# Reading an antibody interface on an HNH endonuclease

The starting design is an antibody Fv placed against an HNH endonuclease from Bacillales. All structures and binding outcomes here are computed predictions, not measurements.

Target sequence: MPRKALKKCNVMSCPELTSDTYCEQHREEKDLERKENHREYKRERKDKKEQAFYNSSEWIRLRDWKRSKSPLCEHCLKQGKLTPVDVVDHIEEIKDNPSRSLDPSNLMSLCHRHHNKKTARVKKEREQNKK

Starting design: VH: QVQLVQSGAEVKKPGSSVKVSCKASGGSFSYSDFSWVRQAPGQGLEWMGGILPIFDTENYAQKFQGRVTITADESTSTAYMELSSLRSEDTAVYYCARGELRLRGVGFQYWGRGTLVTVSS VL: DIQMTQSPSTLSASVGDRVTITCRASEGISNYLAWYQQKPGKAPKLLIYKATSLYSGVPSRFSGSRSGTEFTLTISSLQPDDFATYYCQQNLRYPLTFGGGTKVEIK

This is the structural model for those sequences.
């Protein structure tokens, strides 16, 4: 059997010759690119599933029940202030503990101010834990 | 009526893989919490991992991370557990267990009858 | 991970005895504790959920209690059907974890 002819690496402007589609360096780079594309696809699918959950009748019924039971921002109430609820939020987010997504004791009534503070704090904590 | 029907017993060689199925009927498949729990002969219950079909989210015990893959097929109402790189220590009964997401904190109300997986060298 | 320490591992008792099984969580789990009964060759069966609530069809001689991170399963008057192995399980957060089990045997 004749030896495979060498040909130019298929990456634009790469001068390397190879018997494959890509030179060894660019094969490694293409493999890493495929892995990252797969991770991104999975992340987007899970985001869509979570978005659909918040539109579900199961969530809406539980949210409305929580608003009726706890009509004031719970953090403001601890500070002695009476502020109407704006958002029903998860104490543990779906990303951290999805099994508590419909757990009534995992819900908190918040005003926009306290909701925004919680969102910022949780984002910072996740970035620190990834390290 | 809720039922969990597991695939039959298997005999495997070390280094191979096994995939156990759990066919669910009744209730909402999407709003279920499916788990796989194993029990070696004479030993206790060991949680391996689970899946929440509504979020397509798997969780695994650290001991099994990298060897176990748990999936769910909503079209057939079937959950699966695949364990790779089998060792003799993996000889156990493998249970499918089901909780209801809407009844959180209740634990596993429904269990399959178990699937014996024997790994012999 | 949340560890569940269950004691005793084996317990010998007679019909009519009051039996107490203890489970301790390594950290706070609120009331997210279940108790299961398992007989040889059978799947586990749910007895108690949320630490103290009796699951449907479970006899009233079974009860659960909680004090902080310590949980107790009590059988007020042991019956022949109660000779089995009992497991606690925390179900607050992943990974879910079982206690080591308590085998209740005939004395």
């Amino acid at each position: 059997m004749p030896r495979k002819a060498l040909k130019k690496c298929n990456v634009m402007s790469c001068p390397e010759l190879t018997s494959d589609t890509y030179c060894e360096q660019h094969r490694e780079e293409k493999d890493l690119e495929r892995k990252e594309n797969h991770r991104e696809y999975k992340r987007e699918r899970k985001d869509k599933k979570e978005q659909a959950f918040y539109n579900s009748s199961e969530w809406i019924r539980l949210r409305d029940w929580k608003r009726s039971k706890s009509p004031l921002c719970e953090h403001c109430l601890k500070q002695g202030k009476l502020t109407p609820v704006d958002v029903v939020d998860h104490i543990e987010e779906i990303k951290d503990n999805p099994s508590r997504s419909l757990d009534p004791s995992n819900l908190m009534s918040l005003c926009h101010r306290h909701h925004n503070k919680k969102t910022a704090r949780v984002k910072k904590e996740r970035e620190q834990n990834k390290k | 009526q809720v039922q969990l029907v597991q695939s039959g017993a298997e005999v495997k060689k070390p280094g191979s893989s096994v995939k156990v199925s759990c066919k669910a009927s009744g209730g909402s498949f999407s709003y279920s919490d499916f788990s796989w729990v194993r029990q070696a002969p004479g030993q206790g219950l060991e949680w391996m991992g689970g899946i929440l079909p509504i979020f397509d989210t798997e969780n695994y015990a650290q001991k099994f991370q990298g060897r176990v893959t748990i999936t769910a097929d909503e079209s057939t109402s079937t959950a699966y557990m695949e364990l790779s790189s089998l060792r003799s220590e993996d000889t156990a009964v493998y249970y499918c267990a089901r909780g209801e997401l809407r009844l959180r904190g209740v634990g596993f109300q429904y269990w399959g009858r178990g699937t014996l997986v024997t790994v012999s060298s | 991970d949340i560890q569940m320490t269950q004691s005793p591992s084996t317990l010998s008792a007679s019909v009519g005895d009051r039996v107490t099984i203890t489970c301790r969580a390594s950290e706070g789990i609120s009331n997210y504790l279940a108790w299961y009964q398992q007989k040889p060759g059978k799947a586990p069966k749910l007895l108690i959920y949320k630490a103290t609530s009796l699951y449907s069809g479970v006899p009233s001689r079974f009860s659960g209690s909680r004090s902080g991170t310590e949980f107790t399963l009590t059988i007020s008057s042991l019956q022949p059907d109660d000779f089995a192995t009992y497991y606690c399980q925390q179900n607050l957060r992943y990974p879910l974890t079982f206690g080591g089990g308590t085998k209740v045997e005939i004395k």

Numbering is sequential along each chain. Binder residues are marked heavy or light; unmarked residues belong to the target.

CDR-H2 rests against the target's Pro98 and the helices carrying Arg45, Lys49, Phe53 and Ile94. CDR-H1 and CDR-H3 meet target Glu58 and Leu102, while the light chain follows the stretch from Glu92 to Ser105. Each mutant is compared with the template, the best design so far.

## Mutant 1

Problem: Heavy Gly105 in CDR-H3 has no lasting target contact, and light Tyr94 in CDR-L3 rests on Pro98 and Ser99. Predict how heavy Gly105→Pro / light Tyr94→Asn shifts affinity.

Solution: Upward; affinity likely rises, and this becomes the template. Neither new residue holds a steady contact, but light Tyr32 gains a hydrogen bond to Arg100. Proline may stiffen CDR-H3, although the contacts alone do not explain the gain.

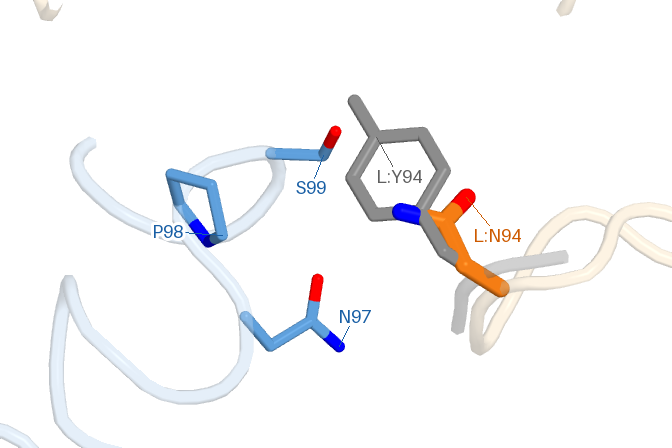
Light Tyr94→Asn beside Asn97, Pro98 and Ser99, with the old side chain gray, the new one orange and target residues blue. Here and below, any dashes link polar atoms that lie close in one sampled model; the text counts only contacts that most of the models share.

## Mutant 2

Problem: Heavy Glu58 in CDR-H2 grazes Lys42, and light Arg93 in CDR-L3 forms a salt bridge with Glu92. In your view, is heavy Glu58→Trp / light Arg93→Tyr a gain or a loss?

Solution: Seemingly a large loss in predicted binding. No reliable placement emerges. Both substitutions remove a charge near an opposite one, which may be the cost.

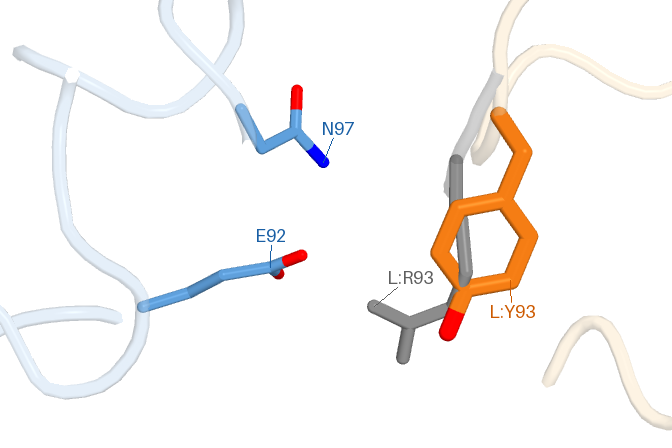
Light Arg93→Tyr with target Glu92 and Asn97.

## Mutant 3

Problem: In CDR-H2, heavy Pro53 brushes Lys49, and heavy Ile54 brushes Lys49 and Phe53. Is binding impaired by heavy Pro53→Trp / Ile54→Tyr?

Solution: Yes, it is predicted to be severely impaired, and the complex is uncertain. Two bulky rings may crowd the loop or change its shape.

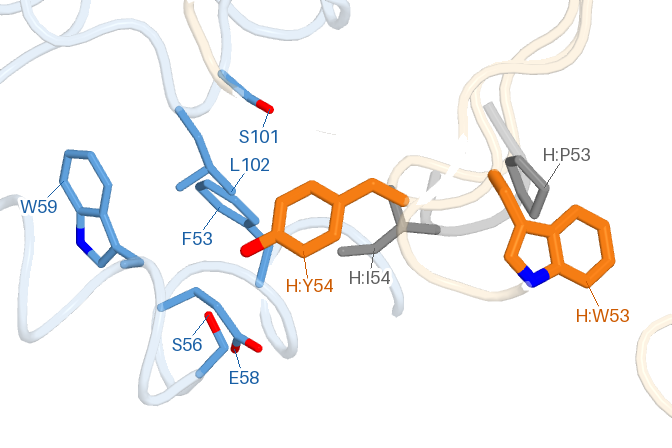
Heavy Pro53→Trp / Ile54→Tyr overlaid on the template's pose, near target Phe53, Trp59 and Leu102.

## Mutant 4

Problem: Heavy Asp56 pairs with Arg45 and touches Lys49, while heavy Glu58 grazes Lys42. Heavy Arg104 lies against Ser99 and bonds to its backbone; light Arg93 pairs with Glu92. A colleague expects poorer binding from heavy Asp56→Gln / Glu58→Tyr / Arg104→Gln with light Arg93→His. Do you agree?

Solution: Yes; predicted binding is far poorer, with no dependable pose. Giving up the salt bridges is a plausible cause, but no substitution is isolated.

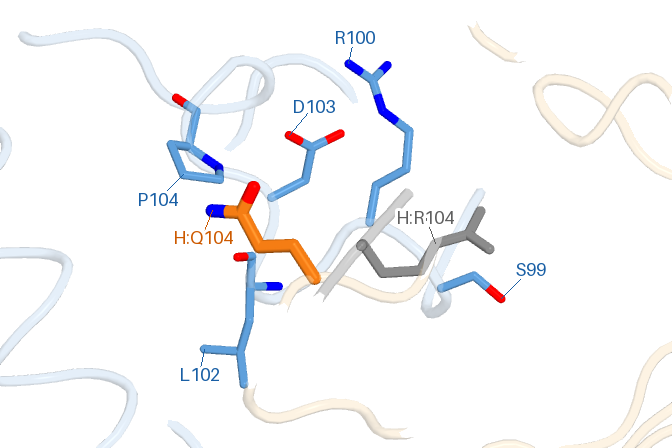
Heavy Arg104→Gln overlaid on the template's pose, near target Ser99, Arg100 and Asp103.

## Mutant 5

Problem: Heavy Phe55 nestles among Phe53, Ile94, Pro98 and Ser101. Heavy Arg102 touches target Glu58 and Leu102. Light Tyr32 in CDR-L1 hydrogen-bonds to Arg100 and Asp103. Which way does heavy Phe55→Ile / Arg102→Lys with light Tyr32→Arg move affinity?

Solution: Downward; affinity likely drops sharply, and the binder cannot be placed with confidence. Isoleucine may underfill the largely hydrophobic pocket, and the new arginine may repel target Arg100.

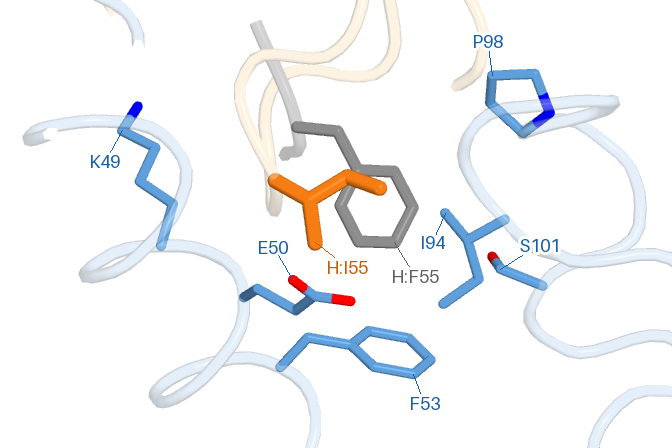
Heavy Phe55→Ile among target Phe53, Ile94, Pro98 and Ser101.

## Mutant 6

Problem: Heavy Ile54 skims Lys49 and Phe53, beside heavy Phe55 in its pocket. In CDR-H3, heavy Leu101 covers Ser99 and Leu102, and heavy Arg102 touches target Glu58 and Leu102. Would you call heavy Ile54→Glu / Phe55→Trp / Leu101→Gln / Arg102→Trp a gain or a loss?

Solution: A large predicted loss, with no trustworthy complex. Tryptophan may be too big for the pocket, while glutamine weakens a nonpolar contact.

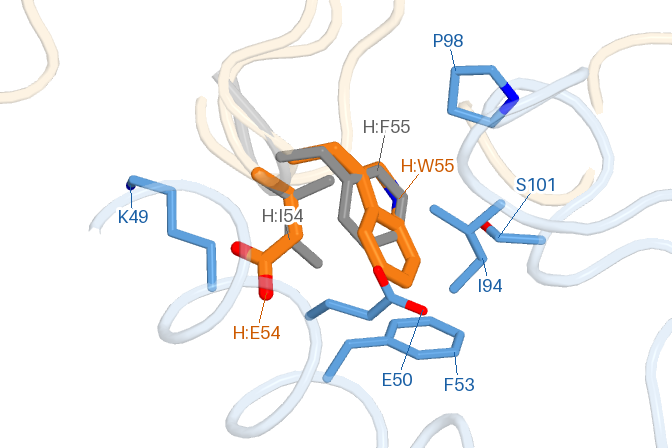
Heavy Ile54→Glu / Phe55→Trp overlaid on the template's pose, near target Lys49, Phe53 and Pro98.

## Mutant 7

Problem: Heavy Leu52 in CDR-H2 leans on Pro98 and Ser99, heavy Arg104 bonds to the Ser99 backbone, and light Tyr55 in CDR-L2 has no steady contact. Is binding impaired by heavy Leu52→Thr / Arg104→His with light Tyr55→Gln?

Solution: Not at all; it is predicted to be enhanced, and this becomes the template. Heavy Thr52 keeps Pro98, heavy His104 lies along Ser99, Arg100 and Asp103, and light Gln55 stays clear. Heavy Asp33 now touches Ser99, and heavy Glu58 forms a salt bridge with Lys46. The smaller side chains may let the loops settle closer.

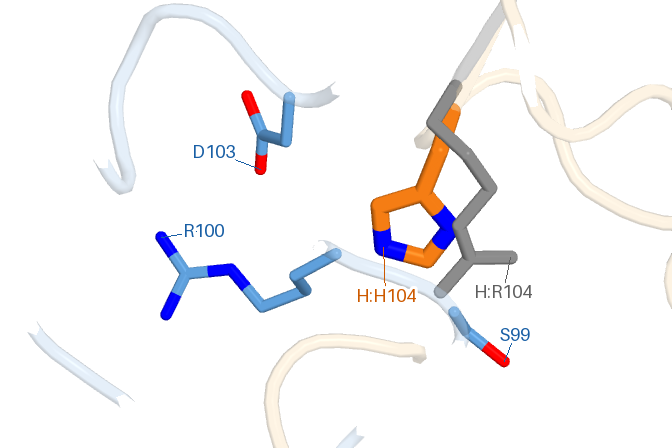
Heavy Arg104→His with target Ser99, Arg100 and Asp103.

## Mutant 8

Problem: Heavy Tyr31 in CDR-H1 hydrogen-bonds to target Glu58 and touches Leu102. Light Tyr32 lies against Arg100 and Asp103, bonding to both. Is a colleague right to expect poorer binding from heavy Tyr31→Phe / light Tyr32→Met?

Solution: Yes, predicted binding is poorer. Heavy Phe31 adds contact with Phe53, and light Met32 still touches Arg100, but their hydrogen bonds vanish. Heavy Asp33 loses its bond to Ser99, and heavy Glu58 its bridge to Lys46. A new salt bridge from light Lys50 to Asp103 apparently cannot compensate. The lost hydroxyls probably matter against these charged partners.

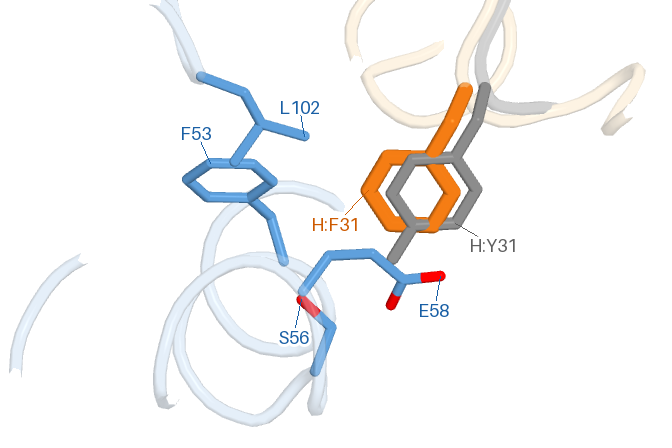
Heavy Tyr31→Phe with target Phe53, Glu58 and Leu102.

## Mutant 9

Problem: Heavy Thr52 and Phe55 both meet Pro98. Light Leu92 bonds through its backbone to Asn97, and light Asn94 skims Asp96 and Asn97. Predict the effect on affinity of heavy Thr52→Ile / Phe55→Ile with light Leu92→Ala / Asn94→Gln.

Solution: Affinity likely falls steeply, and no convincing pose is found. As in mutant 5, losing the ring at heavy 55 is a suspect, though again it does not change alone.

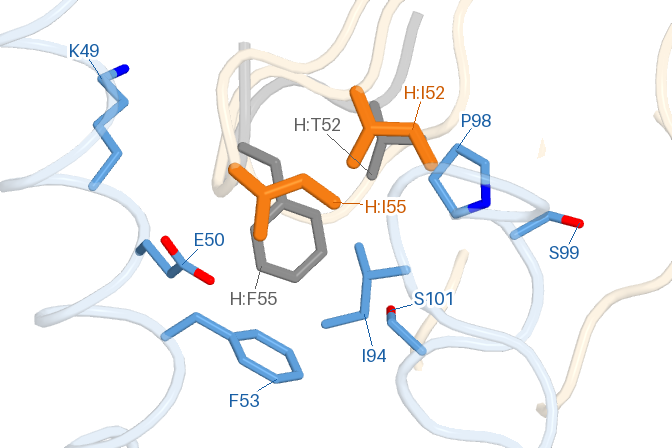
Heavy Thr52→Ile / Phe55→Ile near target Phe53, Ile94 and Pro98.

## Mutant 10

Problem: Heavy Ile54 lightly touches Lys49 and Phe53, and heavy Leu101 covers Ser99 and Leu102. Do you see heavy Ile54→Tyr / Leu101→Tyr as a gain or a loss?

Solution: Seemingly a large loss in modelled binding, with the placement unresolved. Heavy Tyr54 also appears in mutant 3, suggesting little room there, though either ring could be responsible.

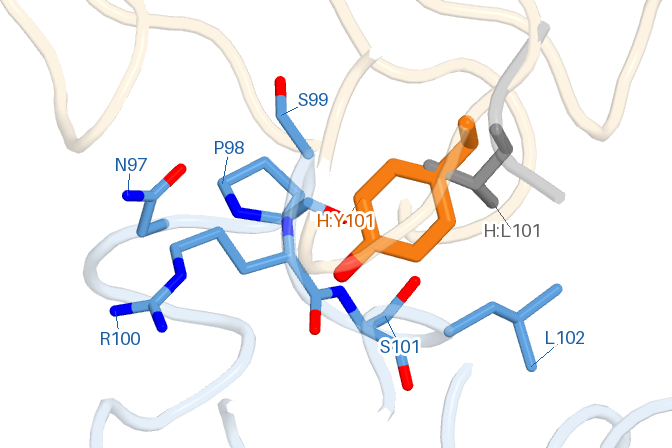
Heavy Leu101→Tyr overlaid on the template's pose, near target Ser99 and Leu102.

## Mutant 11

Problem: Heavy Asp33 in CDR-H1 hydrogen-bonds to Ser99, and heavy Arg102 forms a salt bridge with target Glu58. Is binding impaired by heavy Asp33→Val / Arg102→Ile?

Solution: Yes, the prediction is impaired binding. Heavy Val33 touches Ser99 without bonding, and heavy Ile102 only grazes target Glu58 and Leu102. Light Tyr32 gains a bond to Ser105, but the lost polar pairings probably outweigh it.

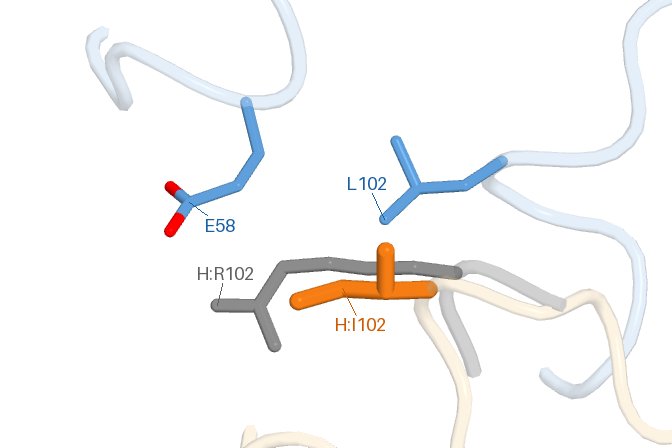
Heavy Arg102→Ile with target Glu58 and Leu102.

## Mutant 12

Problem: Heavy Pro53 brushes Lys49, and heavy Phe55 sits among Phe53, Ile94, Pro98 and Ser101. A colleague thinks heavy Pro53→Met / Phe55→Asn binds more poorly than the template. What is your opinion?

Solution: The prediction sides with your colleague. Heavy Met53 makes a backbone hydrogen bond to Lys49, and heavy Asn55 bonds to Glu50 and the Ile94 backbone. Yet the asparagine no longer covers Phe53, and heavy Glu58 loses Lys46. New hydrogen bonds seem a poor exchange for a buried ring.

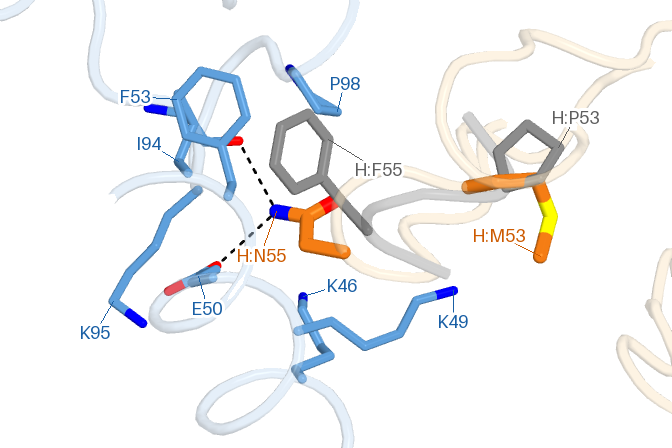
Heavy Pro53→Met / Phe55→Asn near target Lys49, Glu50, Phe53 and Ile94.

## Mutant 13

Problem: Heavy Asp33 bonds to Ser99, heavy Leu101 covers Ser99 and Leu102, and heavy Arg102 pairs with target Glu58. In which direction does heavy Asp33→Leu / Leu101→Phe / Arg102→His shift affinity?

Solution: Downward; affinity likely drops. Heavy Leu33 loses steady contact, heavy Phe101 keeps only Ser99, and heavy His102 just skims Leu102. Heavy Leu103 gains a backbone bond to Asp103, but the polar losses of mutant 11 recur and may again be the cause.

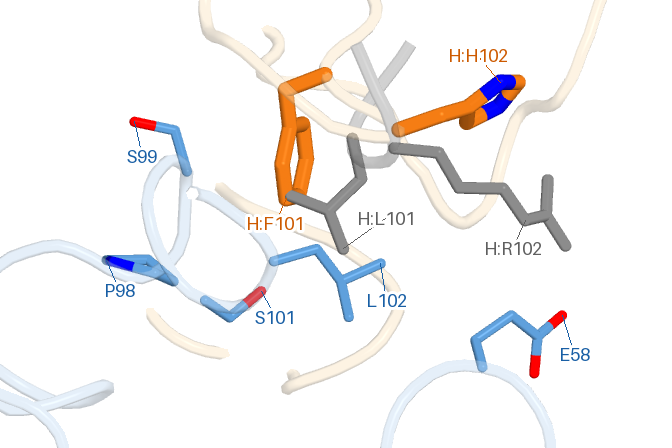
Heavy Leu101→Phe / Arg102→His near target Glu58, Ser99 and Leu102.

## Mutant 14

Problem: Heavy Tyr31 bonds to target Glu58, and heavy Thr57 in CDR-H2 touches Pro98. Heavy Leu103 has no steady contact, while heavy His104 lines Ser99, Arg100 and Asp103. Is heavy Tyr31→Arg / Thr57→Tyr / Leu103→His / His104→Gln a gain or a loss?

Solution: Seemingly a gain in predicted binding, and this becomes the template. Heavy Arg31 forms a salt bridge with target Glu58. Heavy Tyr57 reaches Lys46, Ile94 and Lys95 and hydrogen-bonds to Glu50. Heavy His103 lies against Leu102 and Pro104, bonding backbone to backbone with Asp103, which heavy Gln104 merely brushes. The broader interface probably helps, though no substitution can claim the credit alone.

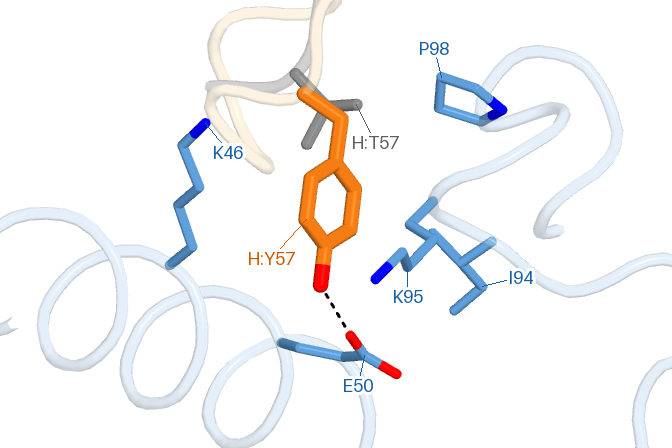
Heavy Thr57→Tyr with target Lys46, Glu50, Ile94 and Lys95.

## Mutant 15

Problem: Heavy Asp56 pairs with Arg45, touches Lys49 and makes a backbone hydrogen bond to Lys46. Nearby, heavy Asn59 bonds to the Lys95 backbone. Is binding impaired by heavy Asp56→Pro / Asn59→Gln?

Solution: Yes, severely, in the prediction. The pose shifts: heavy Pro56 has no lasting contact, heavy Gln59 only grazes Asn10, and heavy Glu58 loses Lys46. Proline lacks both the charge and a backbone NH, which may unmoor CDR-H2.

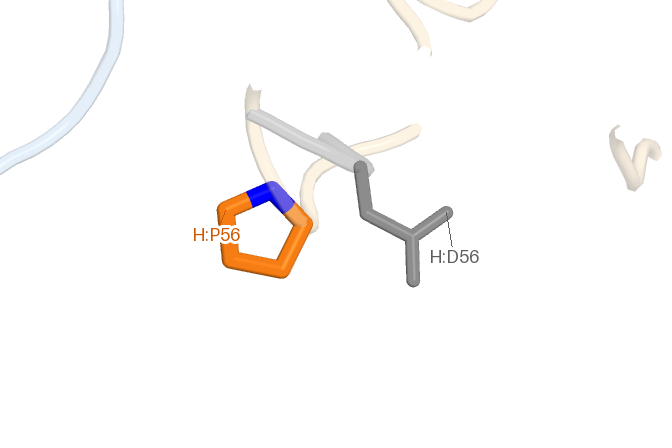
Heavy Asp56→Pro, with the template overlaid on the mutant's pose and no target residue near enough to draw.

## Mutant 16

Problem: Heavy Thr52 rests on Pro98, heavy Gln104 brushes Asp103, and light Tyr32 bonds to Arg100, Asp103 and Ser105. A colleague expects poorer binding from heavy Thr52→Asn / Gln104→Glu with light Tyr32→Arg. Is that so?

Solution: Yes, predicted binding is much poorer. Heavy Asn52 keeps Pro98, but heavy Glu104 loses contact, perhaps repelled by Asp103. Light Arg32 pairs with Asp103 and bonds to Ser105, yet it and light Arg93 both lie close to target Arg100. That cluster of positive charge may cancel the new bridge's benefit.

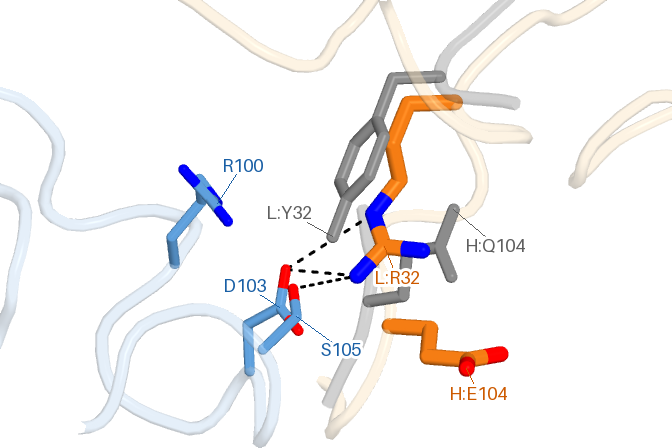
Light Tyr32→Arg / heavy Gln104→Glu with target Arg100, Asp103 and Ser105.

## Mutant 17

Problem: Heavy Arg102 now only skims Ser99 and Leu102. Light Tyr32 bonds to Arg100, Asp103 and Ser105, and light Arg93 touches Glu92. Predict how heavy Arg102→Tyr with light Tyr32→His / Arg93→Leu shifts affinity.

Solution: Downward; affinity likely drops a long way, and no pose is reliable. The shorter histidine may miss the tyrosine's partners, while leucine poorly suits acidic Glu92.

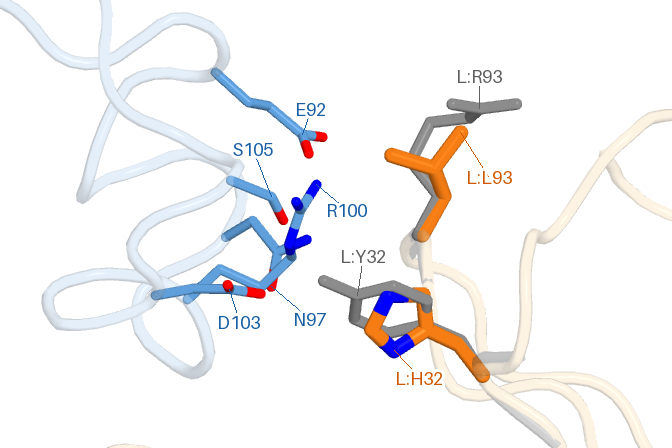
Light Tyr32→His / Arg93→Leu overlaid on the template's pose, near target Glu92, Arg100 and Asp103.

## The final design and what the target favors

The best design overall is mutant 14, which also carries the substitutions of mutants 1 and 7. It is predicted to bind far better than the start, with a confidently modelled interface.

Final design: VH: QVQLVQSGAEVKKPGSSVKVSCKASGGSFSRSDFSWVRQAPGQGLEWMGGITPIFDYENYAQKFQGRVTITADESTSTAYMELSSLRSEDTAVYYCARGELRHQPVGFQYWGRGTLVTVSS VL: DIQMTQSPSTLSASVGDRVTITCRASEGISNYLAWYQQKPGKAPKLLIYKATSLQSGVPSRFSGSRSGTEFTLTISSLQPDDFATYYCQQNLRNPLTFGGGTKVEIK

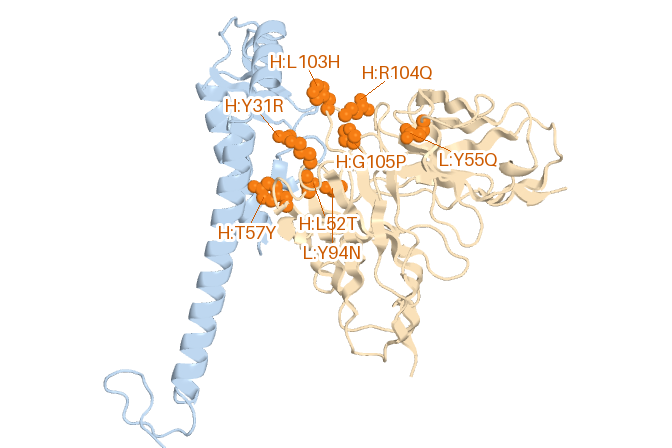
The final complex, with the target pale blue, the binder pale orange and side chains that differ from the start as orange spheres.

Because substitutions always come in groups, these preferences are inferences. The predictions favor phenylalanine at heavy 55, among target Phe53, Ile94 and Pro98, flanked by a small threonine at heavy 52 and tyrosine at heavy 57. Acidic heavy Asp56 and Glu58 suit Arg45 and Lys46, while heavy Arg31 answers target Glu58.

Along the target's loop, they favor hydrogen-bonding side chains: heavy Asp33 for Ser99, and light Tyr32 for Arg100, Asp103 and Ser105. Heavy Leu101 and His103 add close packing, and the arginines at heavy 102 and light 93 appear worth keeping.

The predictions disfavor bulky rings at heavy 53, 54 and 101, proline at heavy 56, nonpolar replacements for polar contacts, and extra positive charge beside target Arg100.